Scientist: The target is a WYL domain-containing protein from Bacteroidota: MPFNKEASIRYMIIDSCLTDRYKPFPSIFDLMEKCEVRLGKQFSVSTIQKDIKAMKEDEELGYMAPIRYSRSEDGYYYADENYTIKKVPLNSDEIESLEFAAGIL

The starting nanobody, numbered sequentially, is: QVQLQESGGGLVQAGGSLRLSCAASGSISSIDAMGWYRQAPGKLRELVAAILSDGDPLYADSVKGRFTISRDNAKNTVYLQMNSLKAEDTAVYYCNASRNKGGIDIQYWGQGTQVTVSS

The predicted pose of the binder on its target:
């Protein structure tokens, strides 16, 4: 798949929500809202659900994130409490693109 | 390319019920999700309920237990049954249909239907 800069930024935002210890178990609605605030545009349920699926299952993306859904908490969580996509190595092209897009470093 | 026609809004007493309908037409074979947003004066538009192509419903916390979303696939119509209505449910309700094609978020909106809950 071609590199999708906007999706990659959304993955980082979703990861930030899933690692937030003060607000555990973000719902799909919480994820959609955070992406809208951070990126300045509204995203559909379809898009956020496909992002989560890609983070879990897309072997080329490589995160293979342990995202689970809790029916009792009505929200998502990492099954490994220490997991973050920030610990997954990226190739040099992906790192440069994300750093440019995110305005870091 | 996708047209959404809403109906069922109106004025209702607190504690009452309304049923919204949204009929989809046009290039509808690729729609991944349909649902309802609402916007009250001075507030941002917020997602109320959605139903995915597999039939799983999603609800905002503020409406769980009171609202039920359903889909009639033969009619390409989505319904929002709103029970136990409160003044804070007063808003314009918009039907939404969405797809993600190649990573591109594509959404279609209805024109909105007013729901007014009087106390």
């Amino acid at each position: 798949m071609p590199f999708n800069k906007e999706a990659s930024i959304r993955y980082m935002i979703i990861d930030s929500c899933l690692t937030d210890r003060y607000k555990p178990f973000p719902s799909i609605f919480d994820l959609m809202e955070k992406c809208e605030v951070r990126l300045g545009k509204q995203f559909s349920v379809s898009t956020i659900q496909k992002d989560i699926k890609a983070m879990k299952e897309d072997e080329e993306l490589g995160y293979m994130a342990p995202i689970r859904y809790s029916r009792s908490e009505d929200g998502y969580y990492y099954a490994d409490e220490n997991y973050t996509i920030k610990k997954v190595p990226l190739n040099s092209d992906e790192i440069e693109s994300l750093e440019f897009a995110a305005g870091i470093l | 390319q996708v047209q959404l026609q809403e109906s069922g809004g109106g004025l209702v007493q607190a504690g009452g019920s309304l049923r919204l309908s949204c009929a989809a037409s046009g290039s509808i074979s690729s729609i991944d999700a349909m649902g309802w947003y609402r916007q009250a004066p001075g507030k941002l538009r917020e997602l109320v309920a959605a139903i995915l192509s597999d039939g799983d419903p999603l609800y905002a916390d503020s409406v769980k237990g009171r609202f039920t979303i359903s889909r009639d696939n033969a009619k390409n119509t989505v319904y929002l049954q709103m029970n136990s209505l409160k003044a804070e449910d007063t808003a314009v309700y918009y039907c939404n249909a969405s797809r993600n094609k190649g990573g591109i978020d594509i959404q279609y909106w209805g024109q909105g239907t007013q729901v007014t809950v009087s106390s």

Colleague: All structures and binding outcomes here are computed predictions, not measurements.

Scientist: Is the I28→T/M34→T/R99→Y/N100→D candidate going to bind worse?

Colleague: No, about equally, by prediction, so the starting design remains the current lead. Binder positions 28 and 34 make no lasting contact, and 99 loses a faint one with target S46. In CDR3, D100 keeps asparagine's bonds to target T47 and K50 and adds packing on S46.

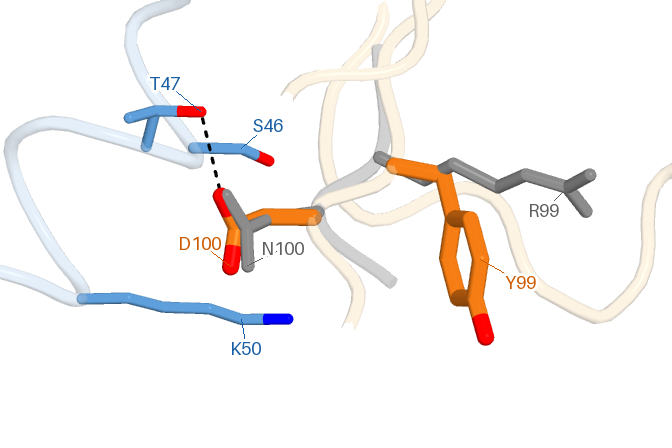
N100→D and R99→Y near target S46, T47 and K50, with old side chains gray, new ones orange and target residues blue. The close-ups each come from a single predicted structure, whose polar contacts are dashed; the description keeps to bonds found in a majority of the models.

Scientist: Evaluate the effect of Y59→N/S98→N on affinity.

Colleague: Predicted affinity increases, and both edits are kept. In CDR3, S98 hydrogen-bonded to target S46; the longer asparagine also bonds to that residue's backbone and packs on S44. Position 59, in CDR2, only grazes target F29 either way. The contacts point to N98, though neither edit is tested alone.

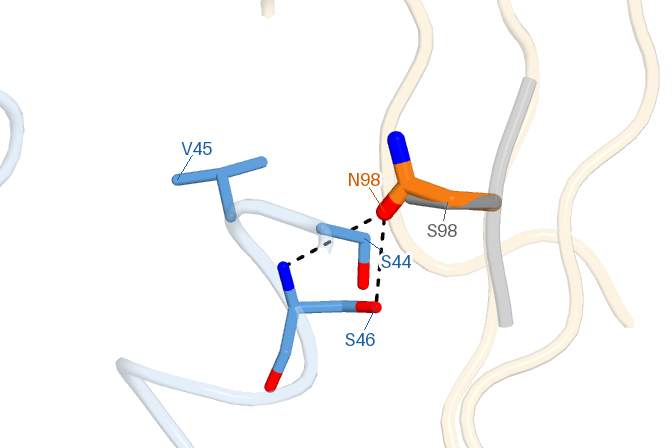
S98→N beside target S44, V45 and S46.

Scientist: Tell me if D32→G/Q107→A compromises binding.

Colleague: Yes, predicted binding is badly compromised, and the complex cannot be modelled reliably. D32 in CDR1 packed on target S46 and formed a salt bridge with K50, while Q107 in CDR3 hydrogen-bonded to Q42 and packed on S44. Glycine and alanine lack those polar groups, so either loss could matter.

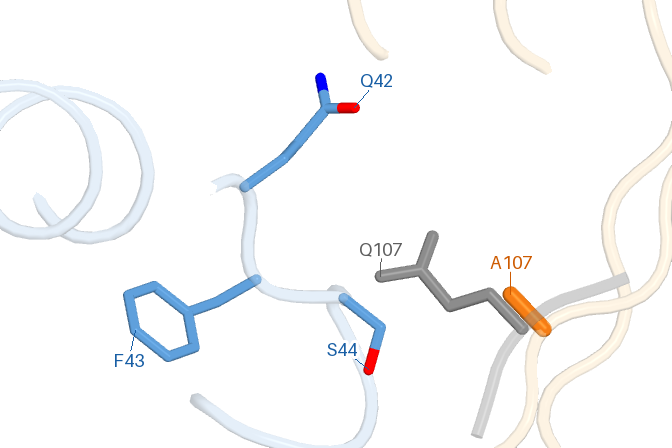
Q107→A beside target Q42, F43 and S44.

Scientist: Will A50→Y bind worse?

Colleague: Yes, far worse in the prediction, with no dependable placement on the target. A50 in CDR2 just brushes target V45, and there is probably too little room for an aromatic ring.

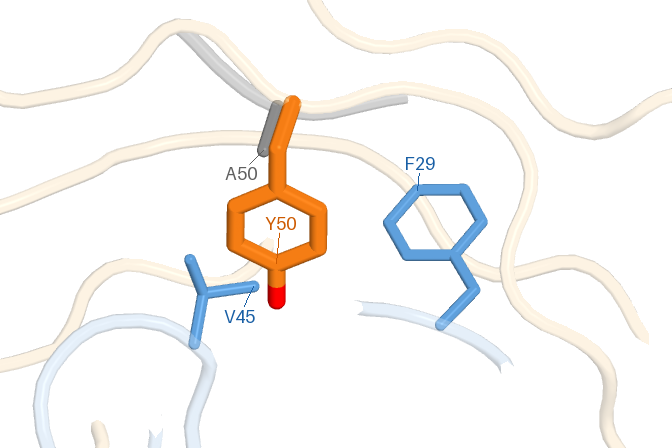
A50→Y near target F29 and V45.

Scientist: How does L52→I/N59→I affect affinity?

Colleague: There is no discernible predicted effect, so the current lead stays. In CDR2, L52 packed on target Q49, whereas isoleucine only skims V45 and Q49. Position 59 remains at the fringe of target F29.

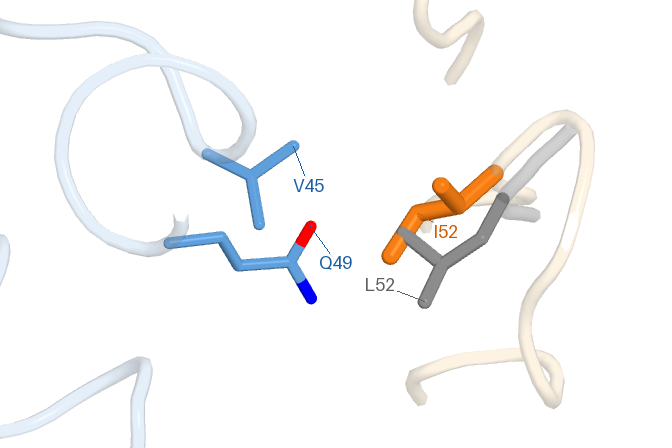
L52→I beside target V45 and Q49.

Scientist: Does A50→P/N100→D compromise binding?

Colleague: Yes, severely, according to the prediction, which finds no convincing arrangement. N100 held target T47 and K50, but the first candidate tolerated aspartate there. That casts suspicion on proline, which could distort the backbone where A50 approaches target V45.

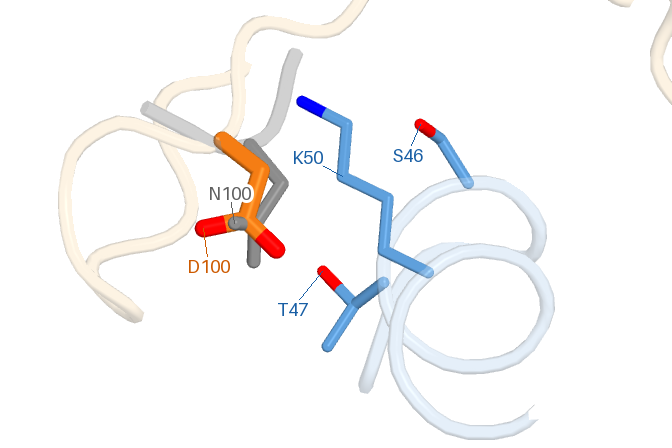
N100→D beside target S46, T47 and K50.

Scientist: Is N59→Y/N100→D going to bind worse?

Colleague: Yes, it is predicted to be much worse, and its position is uncertain. N59 only grazed target F29, and N100 bonded to T47 and K50. Y59 and D100 coexisted in the first candidate, on a different background, so the contacts don't explain this.

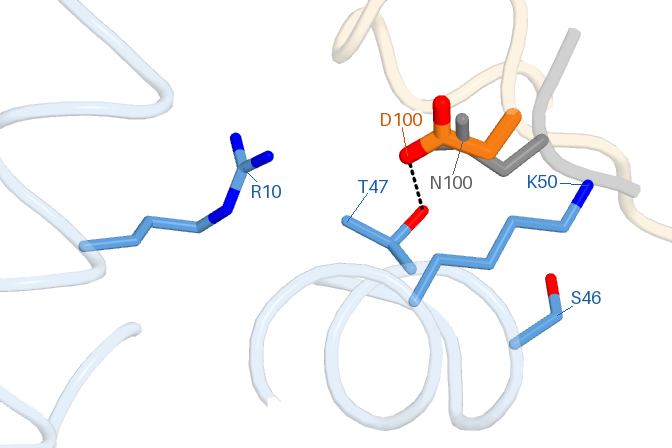
N100→D with target R10, S46, T47 and K50.

Scientist: Evaluate N98→S/R99→T/N100→T/Q107→E.

Colleague: Predicted affinity falls sharply, leaving no trustworthy complex. These CDR3 edits disturb three hydrogen-bonding residues: N98 to target S46, N100 to T47 and K50, and Q107 to Q42. R99 had only slight contact with S46. Shorter side chains and a new charge may disrupt the network, but no single edit can be blamed.

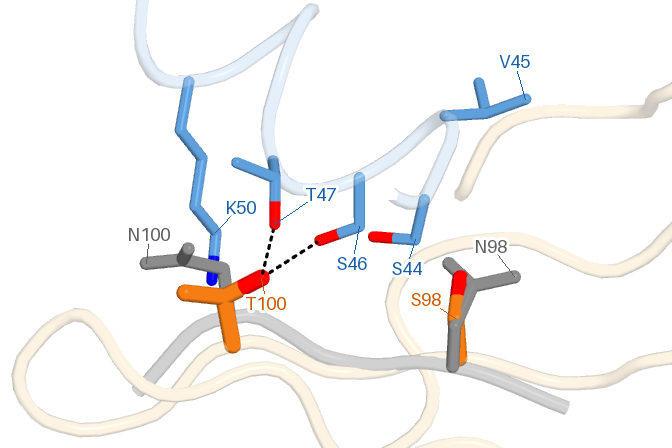
N100→T and N98→S near target S44 to T47 and K50.

Scientist: Tell me if M34→T/R99→Y compromises binding.

Colleague: It doesn't; predicted binding strengthens, and this becomes the current lead. Position 34 in CDR1 stays off the target, and tyrosine at 99 brushes target S46 just as arginine did. The contacts don't account for the gain, and both edits were in the neutral first candidate, so context seems to matter.

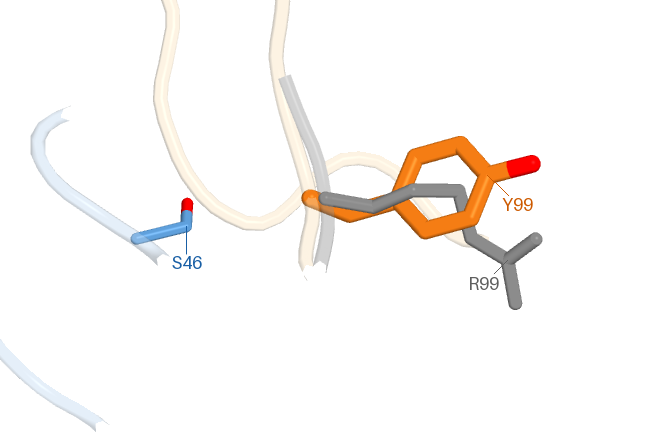
R99→Y near target S46.

Scientist: Would L52→I/L58→K bind worse?

Colleague: No, it is expected to bind about equally, and it isn't kept. I52 packs on target Q49 as leucine did. In CDR2, L58 lay against target I28 and F29; lysine keeps F29 and trades I28 for a hydrogen bond to Y69. Binder Y37 also stops packing on target Q42, so gains and losses may cancel.

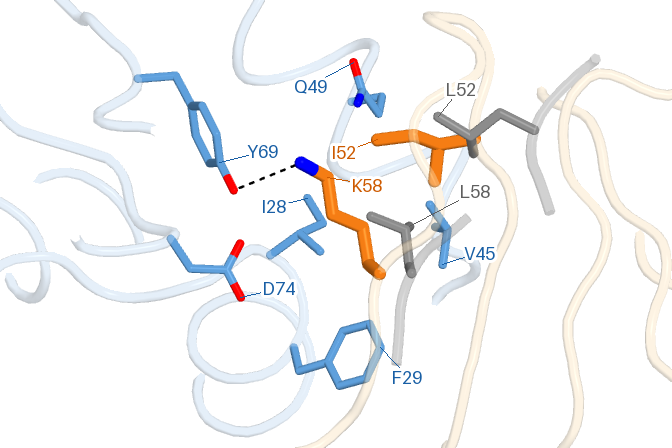
L58→K and L52→I near target I28, F29, V45, Q49 and Y69.

Scientist: What does L52→W do to affinity?

Colleague: Computed affinity increases, and the edit carries forward. Leucine packed only on target Q49, while tryptophan spreads over V45, S46 and Q49. As the sole edit it earns the credit, probably because its broad ring covers surface that leucine and isoleucine cannot.

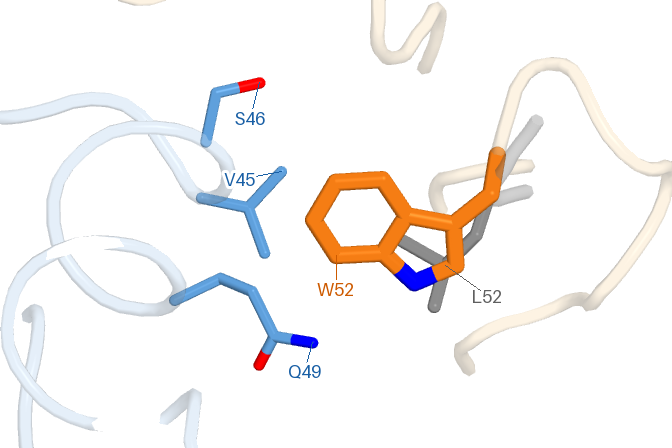
L52→W beside target V45, S46 and Q49.

Scientist: Does I28→T/G103→N compromise binding?

Colleague: Yes, predicted binding suffers greatly, with no clear docking position. Binder I28 in CDR1 had no stable contact, and G103 in CDR3 only skimmed target N4 and K50. Replacing glycine can restrict a loop, but these contacts offer no explanation.

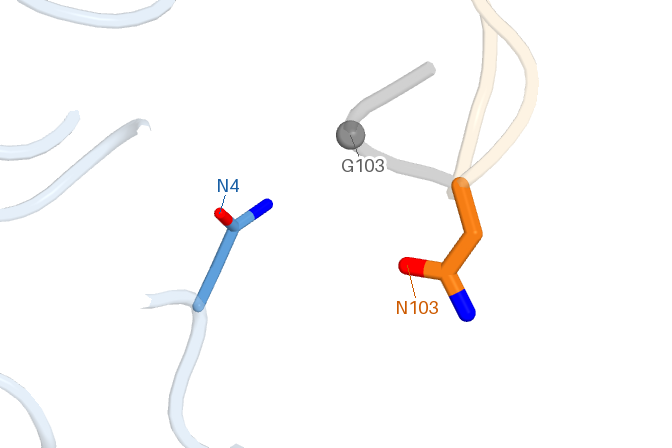
G103→N near target N4, laid onto the earlier design's pose.

Scientist: Is I28→T/D56→E/N100→D/G103→N going to bind worse?

Colleague: No, better by prediction, and all four edits enter the current lead. N103 packs on target M1 and N4. D100 keeps the hydrogen bond to T47, loses the one to K50, and packs on S46 as well as both of those. Binder positions 28 and 56 stay off the target. Adding D56→E/N100→D reverses the previous outcome, so the edits appear to depend on one another. Aspartate's charge may suit the nearby lysine, though no salt bridge is seen.

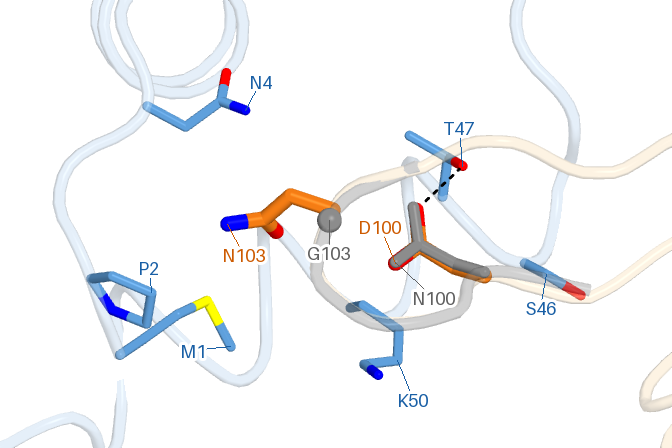
N100→D and G103→N near target M1, N4, S46, T47 and K50.

Scientist: Evaluate the effect of A33→P/N59→T/Y99→Q/D100→L.

Colleague: Predicted affinity drops steeply, and no reliable complex emerges. Binder A33, N59 and Y99 had only glancing contacts, with target V45, S46 or F29. Leucine cannot replace D100's hydrogen bond to target T47, and proline may strain CDR1, but their effects can't be separated.

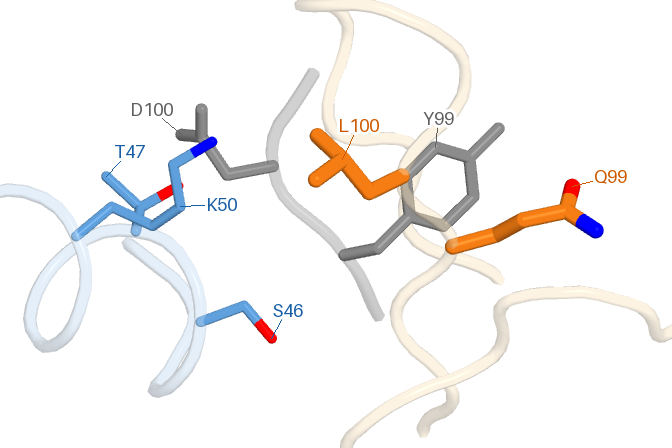
D100→L and Y99→Q near target S46, T47 and K50, laid onto the earlier design's pose.

Scientist: Tell me if L58→V/D100→E compromises binding.

Colleague: Yes, heavily, in the prediction, and the binder's placement becomes doubtful. Valine may be too short to cover target I28 and F29 as L58 did. Glutamate keeps D100's charge but may be too long for its place against target S46, T47 and K50.

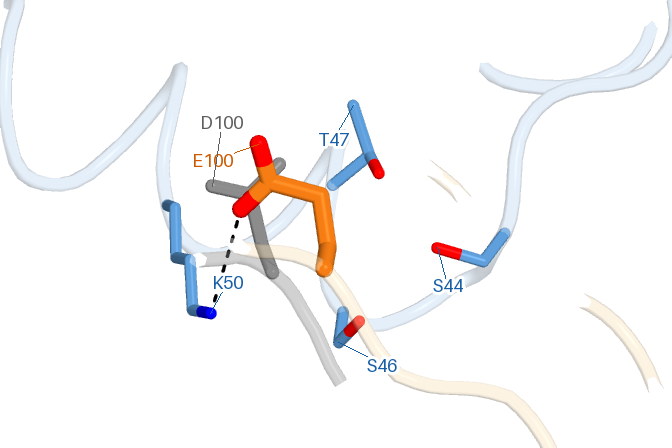
D100→E near target S44, S46, T47 and K50.

Scientist: Will A33→I/Y99→S/N103→R/D105→G bind worse?

Colleague: Yes, predicted binding is far worse, without a credible docked structure. D105 in CDR3 hydrogen-bonded to target S44 and T47, and glycine has no side chain to do so. That is a plausible cause, but the candidate also replaces N103, which packed on target M1 and N4, and A33 and Y99, which brushed S46.

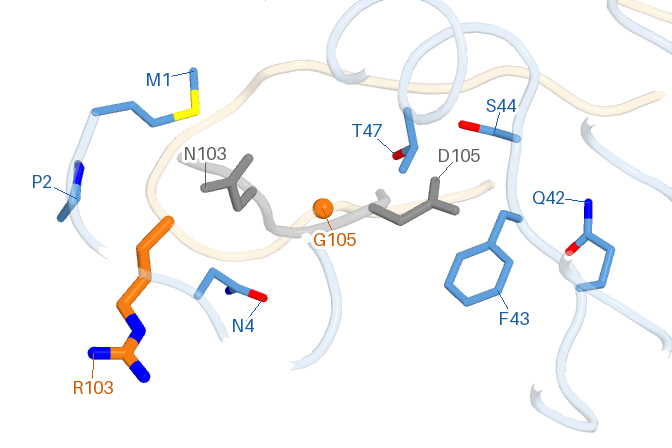
N103→R and D105→G near target M1, N4, S44 and T47, laid onto the earlier design's pose.

Scientist: Which design is best overall?

Colleague: The one carrying I28→T/M34→T/L52→W/D56→E/Y59→N/S98→N/R99→Y/N100→D/G103→N. It is predicted to bind far better than the start, with a confidently modelled interface: QVQLQESGGGLVQAGGSLRLSCAASGSTSSIDATGWYRQAPGKLRELVAAIWSDGEPLNADSVKGRFTISRDNAKNTVYLQMNSLKAEDTAVYYCNANYDKGNIDIQYWGQGTQVTVSS

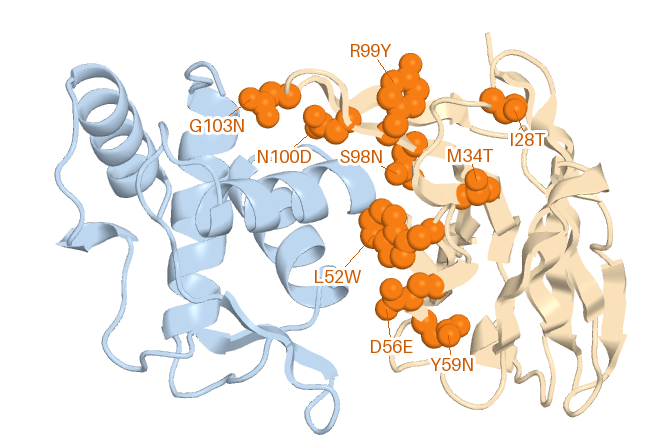
The whole final complex, with the target pale blue, the binder pale orange and side chains that differ from the start as orange spheres.

Scientist: What does this target want from a binder?

Colleague: The predictions favor polar CDR3 side chains along target Q42 to K50. Binder N98 bonds to S46, D100 to T47, and D105 to S44 and T47, while Q107 and framework Y37 bond to Q42. At 100, the short asparagine and aspartate both appear in well-placed designs. N103 reaches the target's N-terminus, but is favored only in combination.

They also favor a broad aromatic at binder position 52, over target V45, S46 and Q49. Hydrophobic L47, L58 and A60 on the binder cover the target's I28, F29 and M32 patch, and binder K64 forms a salt bridge with target D74.

Keep binder position 50 small and avoid proline there. Be wary of stripping polar side chains from 32, 105 or 107, or putting threonine, leucine or glutamate at 100, although those warnings come from combined edits. The same edit can fare differently beside different partners, so judge each in the design that will carry it.